# Designing a nanobody against a MoaD/ThiS family protein

The target is a MoaD/ThiS family protein from a Nitrososphaeria archaeon.

Target sequence: MVSRVLIVQLYGHLRRDASSQYLEIRLGEKKPLIAALNLLPESVRRQILDERGGIRPGFLILVNDVDARTVHGYEVEVSDSDRIVIVPMIHGGGN

Starting nanobody: QVQLQESGGGLEQPGGSLRLSCATSGVTYSLSLVGWYRQAPGKQRELVATFFSDDRTKYADFVEGRFTISRDNAKNTVYLQMNGLRPEDTAVYYCHAVFLVPETDEALSYWGQGTQVTVSS

The target's site includes Y11, G12 and R15, a stretch from L60 to H72, and the C-terminal segment from V87 to N95. Numbering is sequential along each chain, not by an antibody scheme. Every structure and every effect on binding here comes from computation, not experiment.

Each variant makes replacements in the nanobody and is compared with the running best, initially the starting design.

## 1. Y29G and E106D

Problem: Y29 in CDR1 has no steady target contact, while E106 in CDR3 lies against the target's P88 and I90. What happens when both shrink?

Solution: Predicted binding is greatly reduced, and no reliable pose emerges. Aspartate may be too short to cover P88 and I90, though either replacement could be responsible.

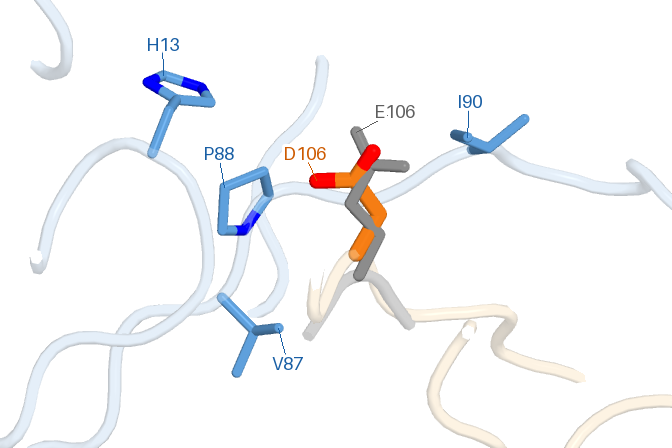
E106D beside target H13, V87, P88 and I90, with the old side chain gray, the new one orange and target residues blue. Each close-up shows one of several predicted models, with close polar atoms joined by dashes; the text goes by what most predictions agree on, which may be fewer bonds.

## 2. F52L and L108F

Problem: F52 in CDR2 rests on the target's D65, and L108 in CDR3 on I90. Can they trade side chains?

Solution: The exchange is computed to be highly unfavorable. Both keep their partners, but the nanobody's K58 loses its salt bridge to target D65, and its Y37 loses a hydrogen bond to the D67 backbone. The new shapes may disturb these polar contacts.

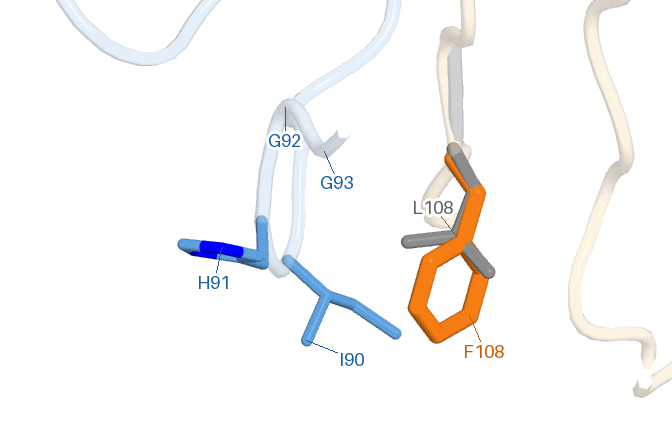
L108F near target I90, H91, G92 and G93.

## 3. F52D and E106I

Problem: F52 touches target D65, and E106 touches P88 and I90. What follows from an acid at the first position and a hydrophobe at the second?

Solution: The pair is predicted to destabilize the complex severely. I106 adds contact with target M89, but D52 puts a negative charge beside D65, probably repelling it. The nanobody's D105 also loses its backbone bond to G12.

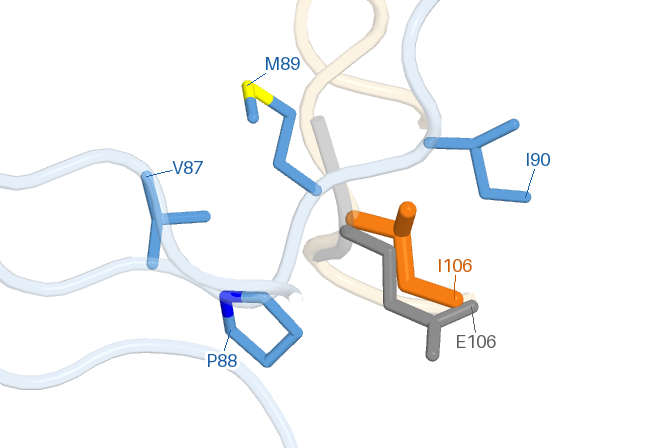
E106I with target V87, P88, M89 and I90.

## 4. A107I and Y110Q

Problem: In CDR3, A107 touches target V87 and pairs its backbone with P88 and I90, while Y110 lies on G94. How do isoleucine and glutamine fare?

Solution: Predicted binding falls sharply, leaving the pose uncertain. Isoleucine may crowd the backbone pairing, and glutamine lacks a flat ring to lay against glycine.

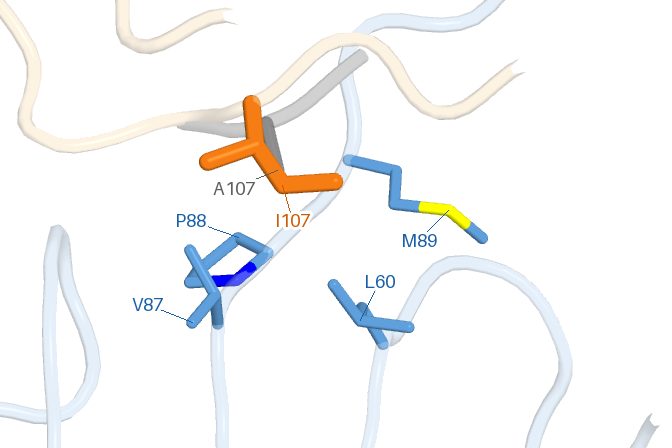
A107I with target L60, V87, P88 and M89.

## 5. F52Y and S53G

Problem: F52 rests on target D65, and its neighbor S53 has no steady contact. What comes of adding one hydroxyl and removing another?

Solution: Predicted binding is improved, and this variant becomes the running best. Y52 still leans on D65 and now hydrogen-bonds to it, although the K58 salt bridge is lost. A donor suits a carboxylate, making tyrosine the likelier contributor, since G53 stays clear of the target.

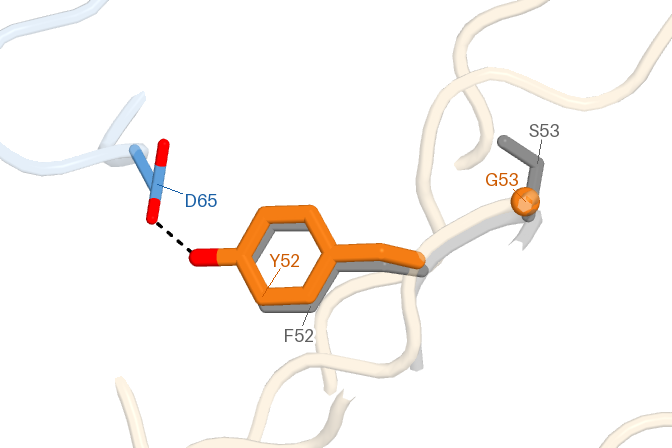
F52Y and S53G with target D65.

## 6. L33F and V101N

Problem: L33 in CDR1 grazes target L62 and D65, and V101 in CDR3 touches I90. What do a ring and an amide do here?

Solution: Together they are computed to be very unfavorable. F33 reaches target L60 and L62, but N101 leaves I90 and the pose shifts, breaking framework contacts with V66 and V71. The ring may push the nanobody out of place.

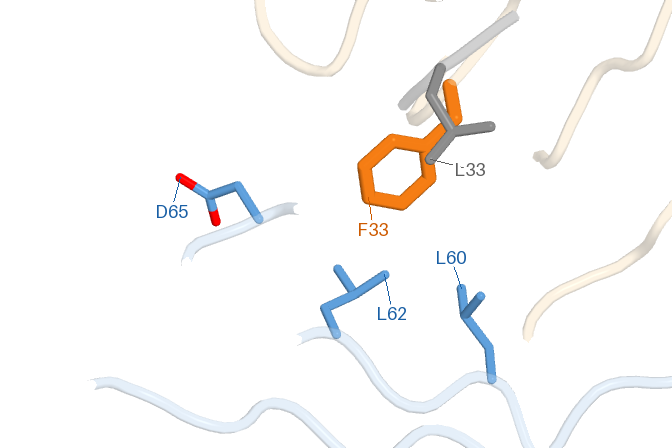
L33F near target L60, L62 and D65, with the old binder superposed on the new pose.

## 7. K58Q and E106G

Problem: K58 in CDR2 now only brushes target D65, while E106 covers P88 and I90. What if both charges go?

Solution: Predicted binding is much reduced. Q58 has no steady contact, G106 only skims the target, and the shifted pose costs the nanobody's W111 its hydrogen bond to D67. Glycine probably removes useful packing and loosens the loop.

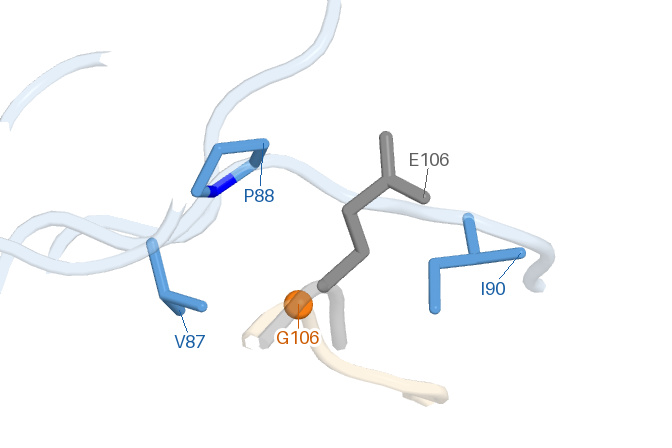
E106G with target V87, P88 and I90.

## 8. L33I and E106F

Problem: L33 lightly touches target L62 and D65, and E106 meets P88 and I90. How do an isomer and an aromatic ring compare?

Solution: The model predicts a much less stable complex. F106 keeps both partners and I33 remains marginal, yet the framework slips from V66 and V71. Hydrophobic contact at 106 appears insufficient to hold the pose.

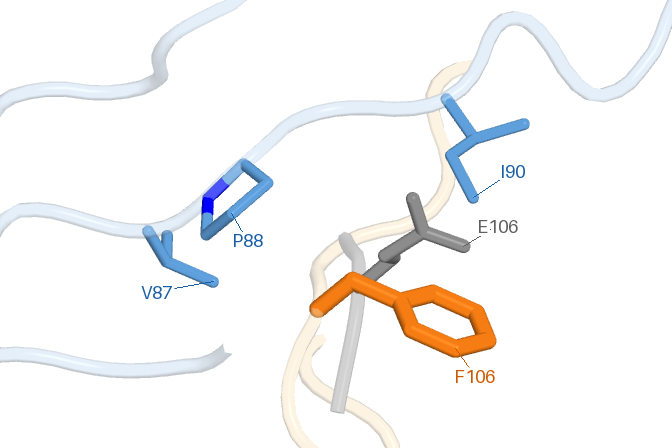
E106F with target V87, P88 and I90.

## 9. K58W and L100Y

Problem: K58 grazes target D65, and L100 in CDR3 grazes Y11 and V87. What happens with aromatics at both?

Solution: Predicted binding drops steeply, with no dependable pose. The rings may not fit, but no contacts are available to confirm this.

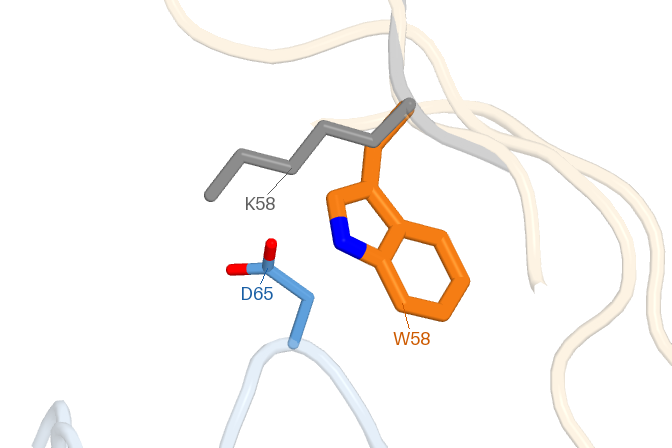
K58W near target D65, with the variant superposed on the earlier pose.

## 10. V98I and D105Y

Problem: In CDR3, V98 rests on target L60, while D105 touches Y11, bonds to the G12 backbone and forms a salt bridge with R15. What is the effect of enlarging both?

Solution: The change is computed to be strongly unfavorable, and the binding mode becomes unclear. Tyrosine cannot balance the charge of R15, a plausible cause, though isoleucine may contribute.

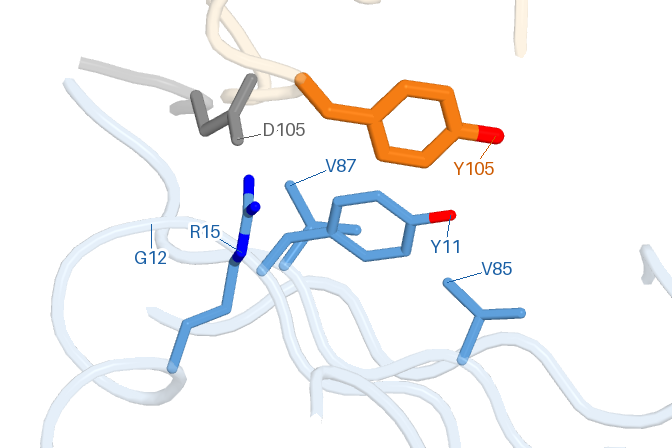
D105Y with target Y11, G12, R15, V85 and V87.

## 11. V101P and E106D

Problem: V101 and E106 both touch target I90, and E106 also meets P88. How does CDR3 respond to proline and a shorter acid?

Solution: Predicted binding is far weaker, with no trustworthy pose. Both variants containing D106 share this result, which casts suspicion on aspartate, although proline could also distort the loop.

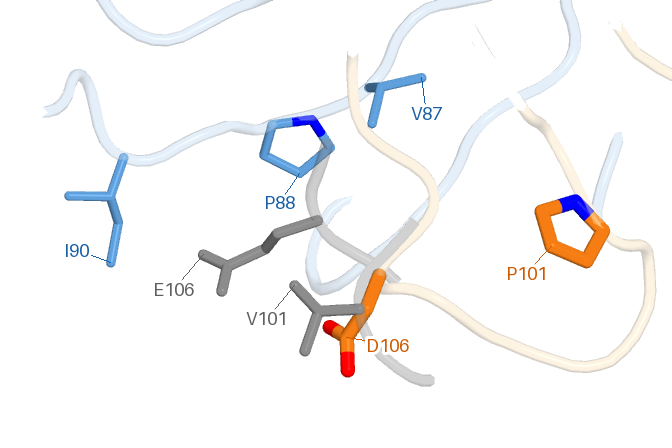
E106D and V101P with target V87, P88 and I90.

## 12. T50Q and A107V

Problem: T50 in CDR2 has no steady contact, and A107 sits against target V87 between P88 and I90. What do modestly larger side chains do?

Solution: They are predicted to destabilize the complex greatly, and the pose is unresolved. Valine, like isoleucine, branches near the backbone and may obstruct its pairing.

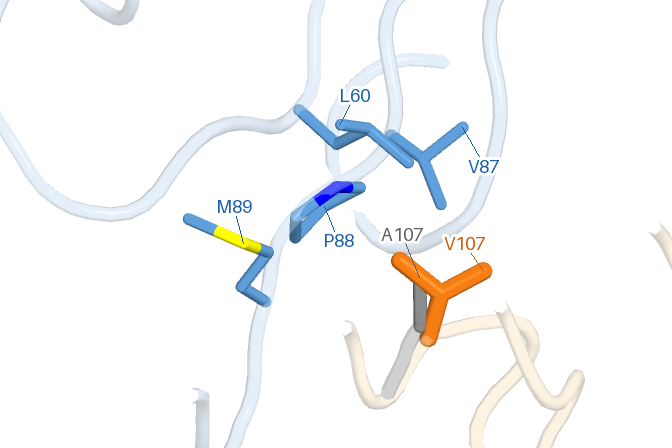
A107V with target L60, V87, P88 and M89.

## 13. L33V and A107L

Problem: L33 skims target L62 and D65, while A107 touches V87. What if the first shrinks and the second takes a side chain that branches farther out?

Solution: Predicted binding is again heavily reduced, without a credible pose. Size rather than branching seems the common difficulty at 107, though each enlargement comes with a second replacement.

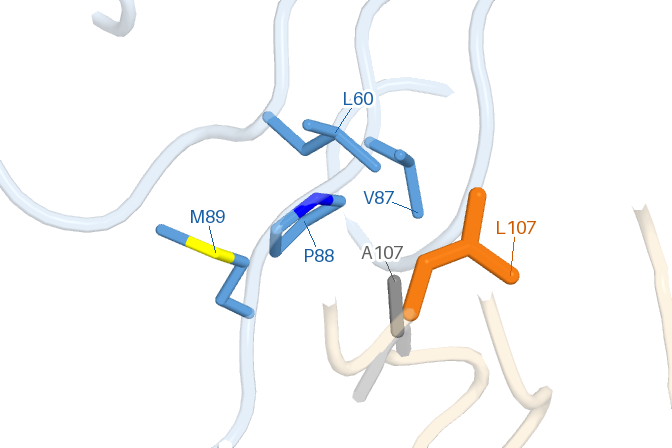
A107L near target L60, V87, P88 and M89, with the variant superposed on the earlier pose.

## 14. Y29G and L31F

Problem: Neither Y29 nor L31 in CDR1 steadily touches the target. Does replacing them matter?

Solution: The pair is computed to be favorable and joins the running best. Neither new residue makes steady contact, but the nanobody's L108 gains target G93, and its S109 forms backbone hydrogen bonds with G93 and N95. The effect is presumably indirect. Y29G is tolerated here, adding to the suspicion of E106D in the first variant.

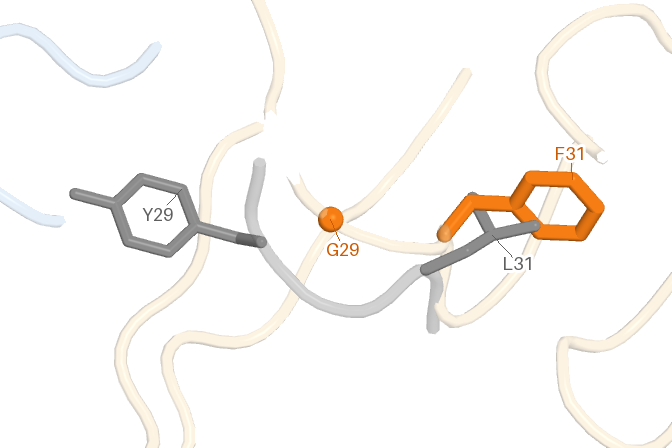
Y29G and L31F, with no target residue close enough to draw.

## 15. H96Y and V101W

Problem: H96 in CDR3 lies against target D67, and V101 touches I90 in the starting design. How do larger aromatics behave?

Solution: Predicted binding suffers a large loss. Y96 leaves D67 and only grazes M89, while W101 has no steady partner. The pose shifts, perhaps through crowding, and the framework loses hydrogen bonds to target D65 and H72.

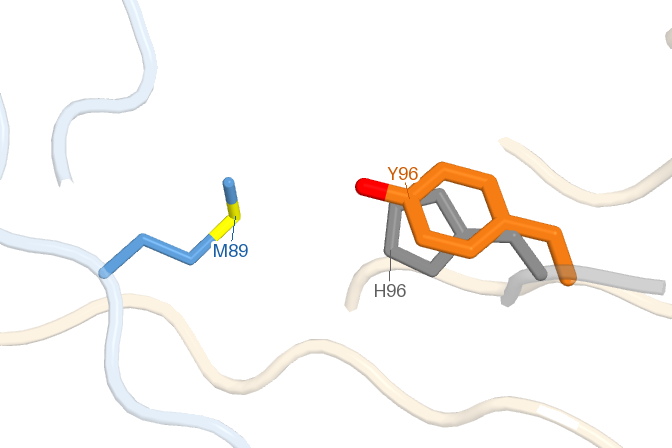
H96Y near target M89, with the old binder superposed on the new pose.

## 16. Y52F and D55G

Problem: Y52 touches and hydrogen-bonds to target D65, while D55 in CDR2 has no steady contact. What results from trimming both?

Solution: Predicted binding is reduced. F52 keeps the packing but cannot donate a hydrogen bond, and CDR3 loses contacts with target L60, G93 and G94. This supports a role for the hydroxyl without excluding one for D55.

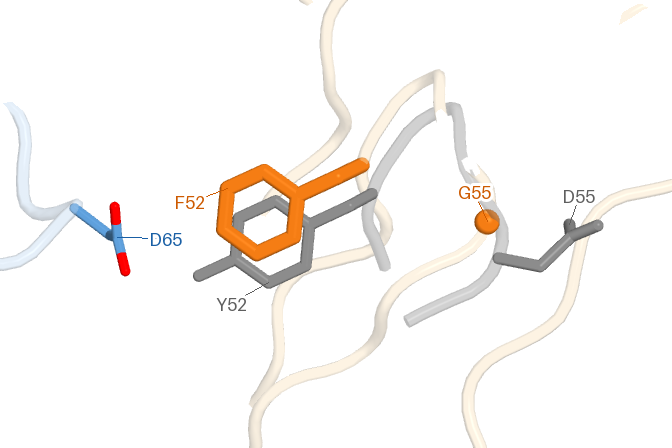
Y52F and D55G with target D65.

## 17. D105E and L108S

Problem: D105 engages target Y11, G12 and R15, and L108 touches I90 and G93. What do a longer acid and a small polar residue bring?

Solution: The pair is predicted to stabilize the complex and is carried forward. E105 keeps the aspartate's contacts and adds a hydrogen bond to the G12 backbone, probably through its longer reach. S108 retains both partners, suggesting that bulk is unnecessary there.

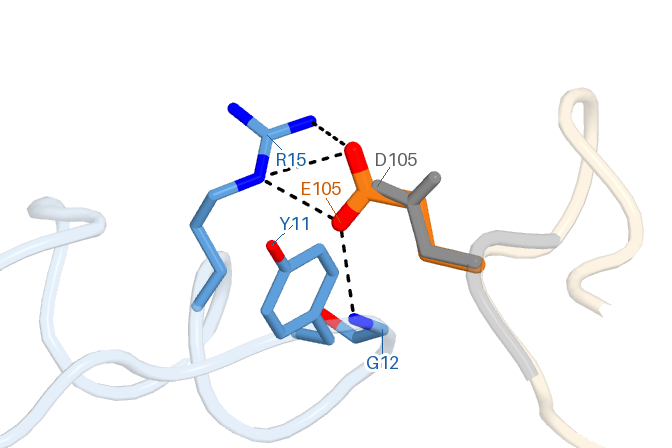
D105E with target Y11, G12 and R15.

## What this target wants

The best design overall carries Y29G, L31F, F52Y, S53G, D105E and L108S. Its predicted binding is greatly improved over the start, and its interface is modelled with confidence.

Final nanobody: QVQLQESGGGLEQPGGSLRLSCATSGVTGSFSLVGWYRQAPGKQRELVATFYGDDRTKYADFVEGRFTISRDNAKNTVYLQMNGLRPEDTAVYYCHAVFLVPETEEASSYWGQGTQVTVSS

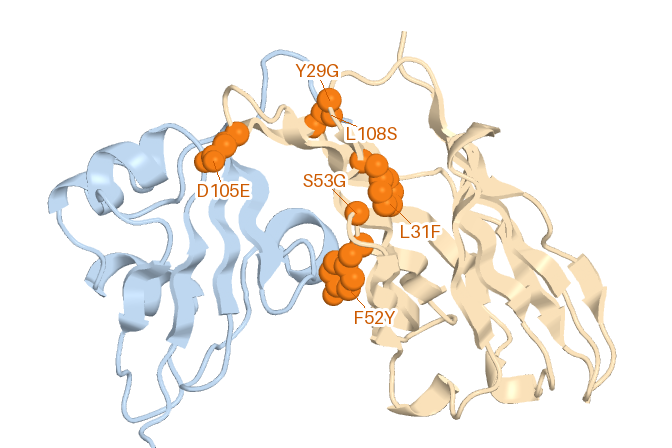
The final complex, with the target pale blue, the binder pale orange and side chains that differ from the start as orange spheres.

The predictions favor a CDR3 whose backbone pairs with the target's C-terminal segment, through A107 to P88 and I90 and through S109 to G93 and N95. They favor alanine at 107, glutamate at 106 against P88 and I90, and an acid at 105, with glutamate reaching both R15 and G12. Serine suffices at 108.

Around the target's acidic D65 and D67, the favored nanobody residues are the hydrogen-bond donors Y52 and W111, with H96 alongside. Framework residues Y37, Q44, R45 and L47 complete the interface around target V66, V71 and H72.

The predictions argue against enlarging 107, placing an acid at 52, removing the charge at 105, or replacing L33, V101 or E106 with the residues tried. Because every variant changes two positions, these preferences remain inferences.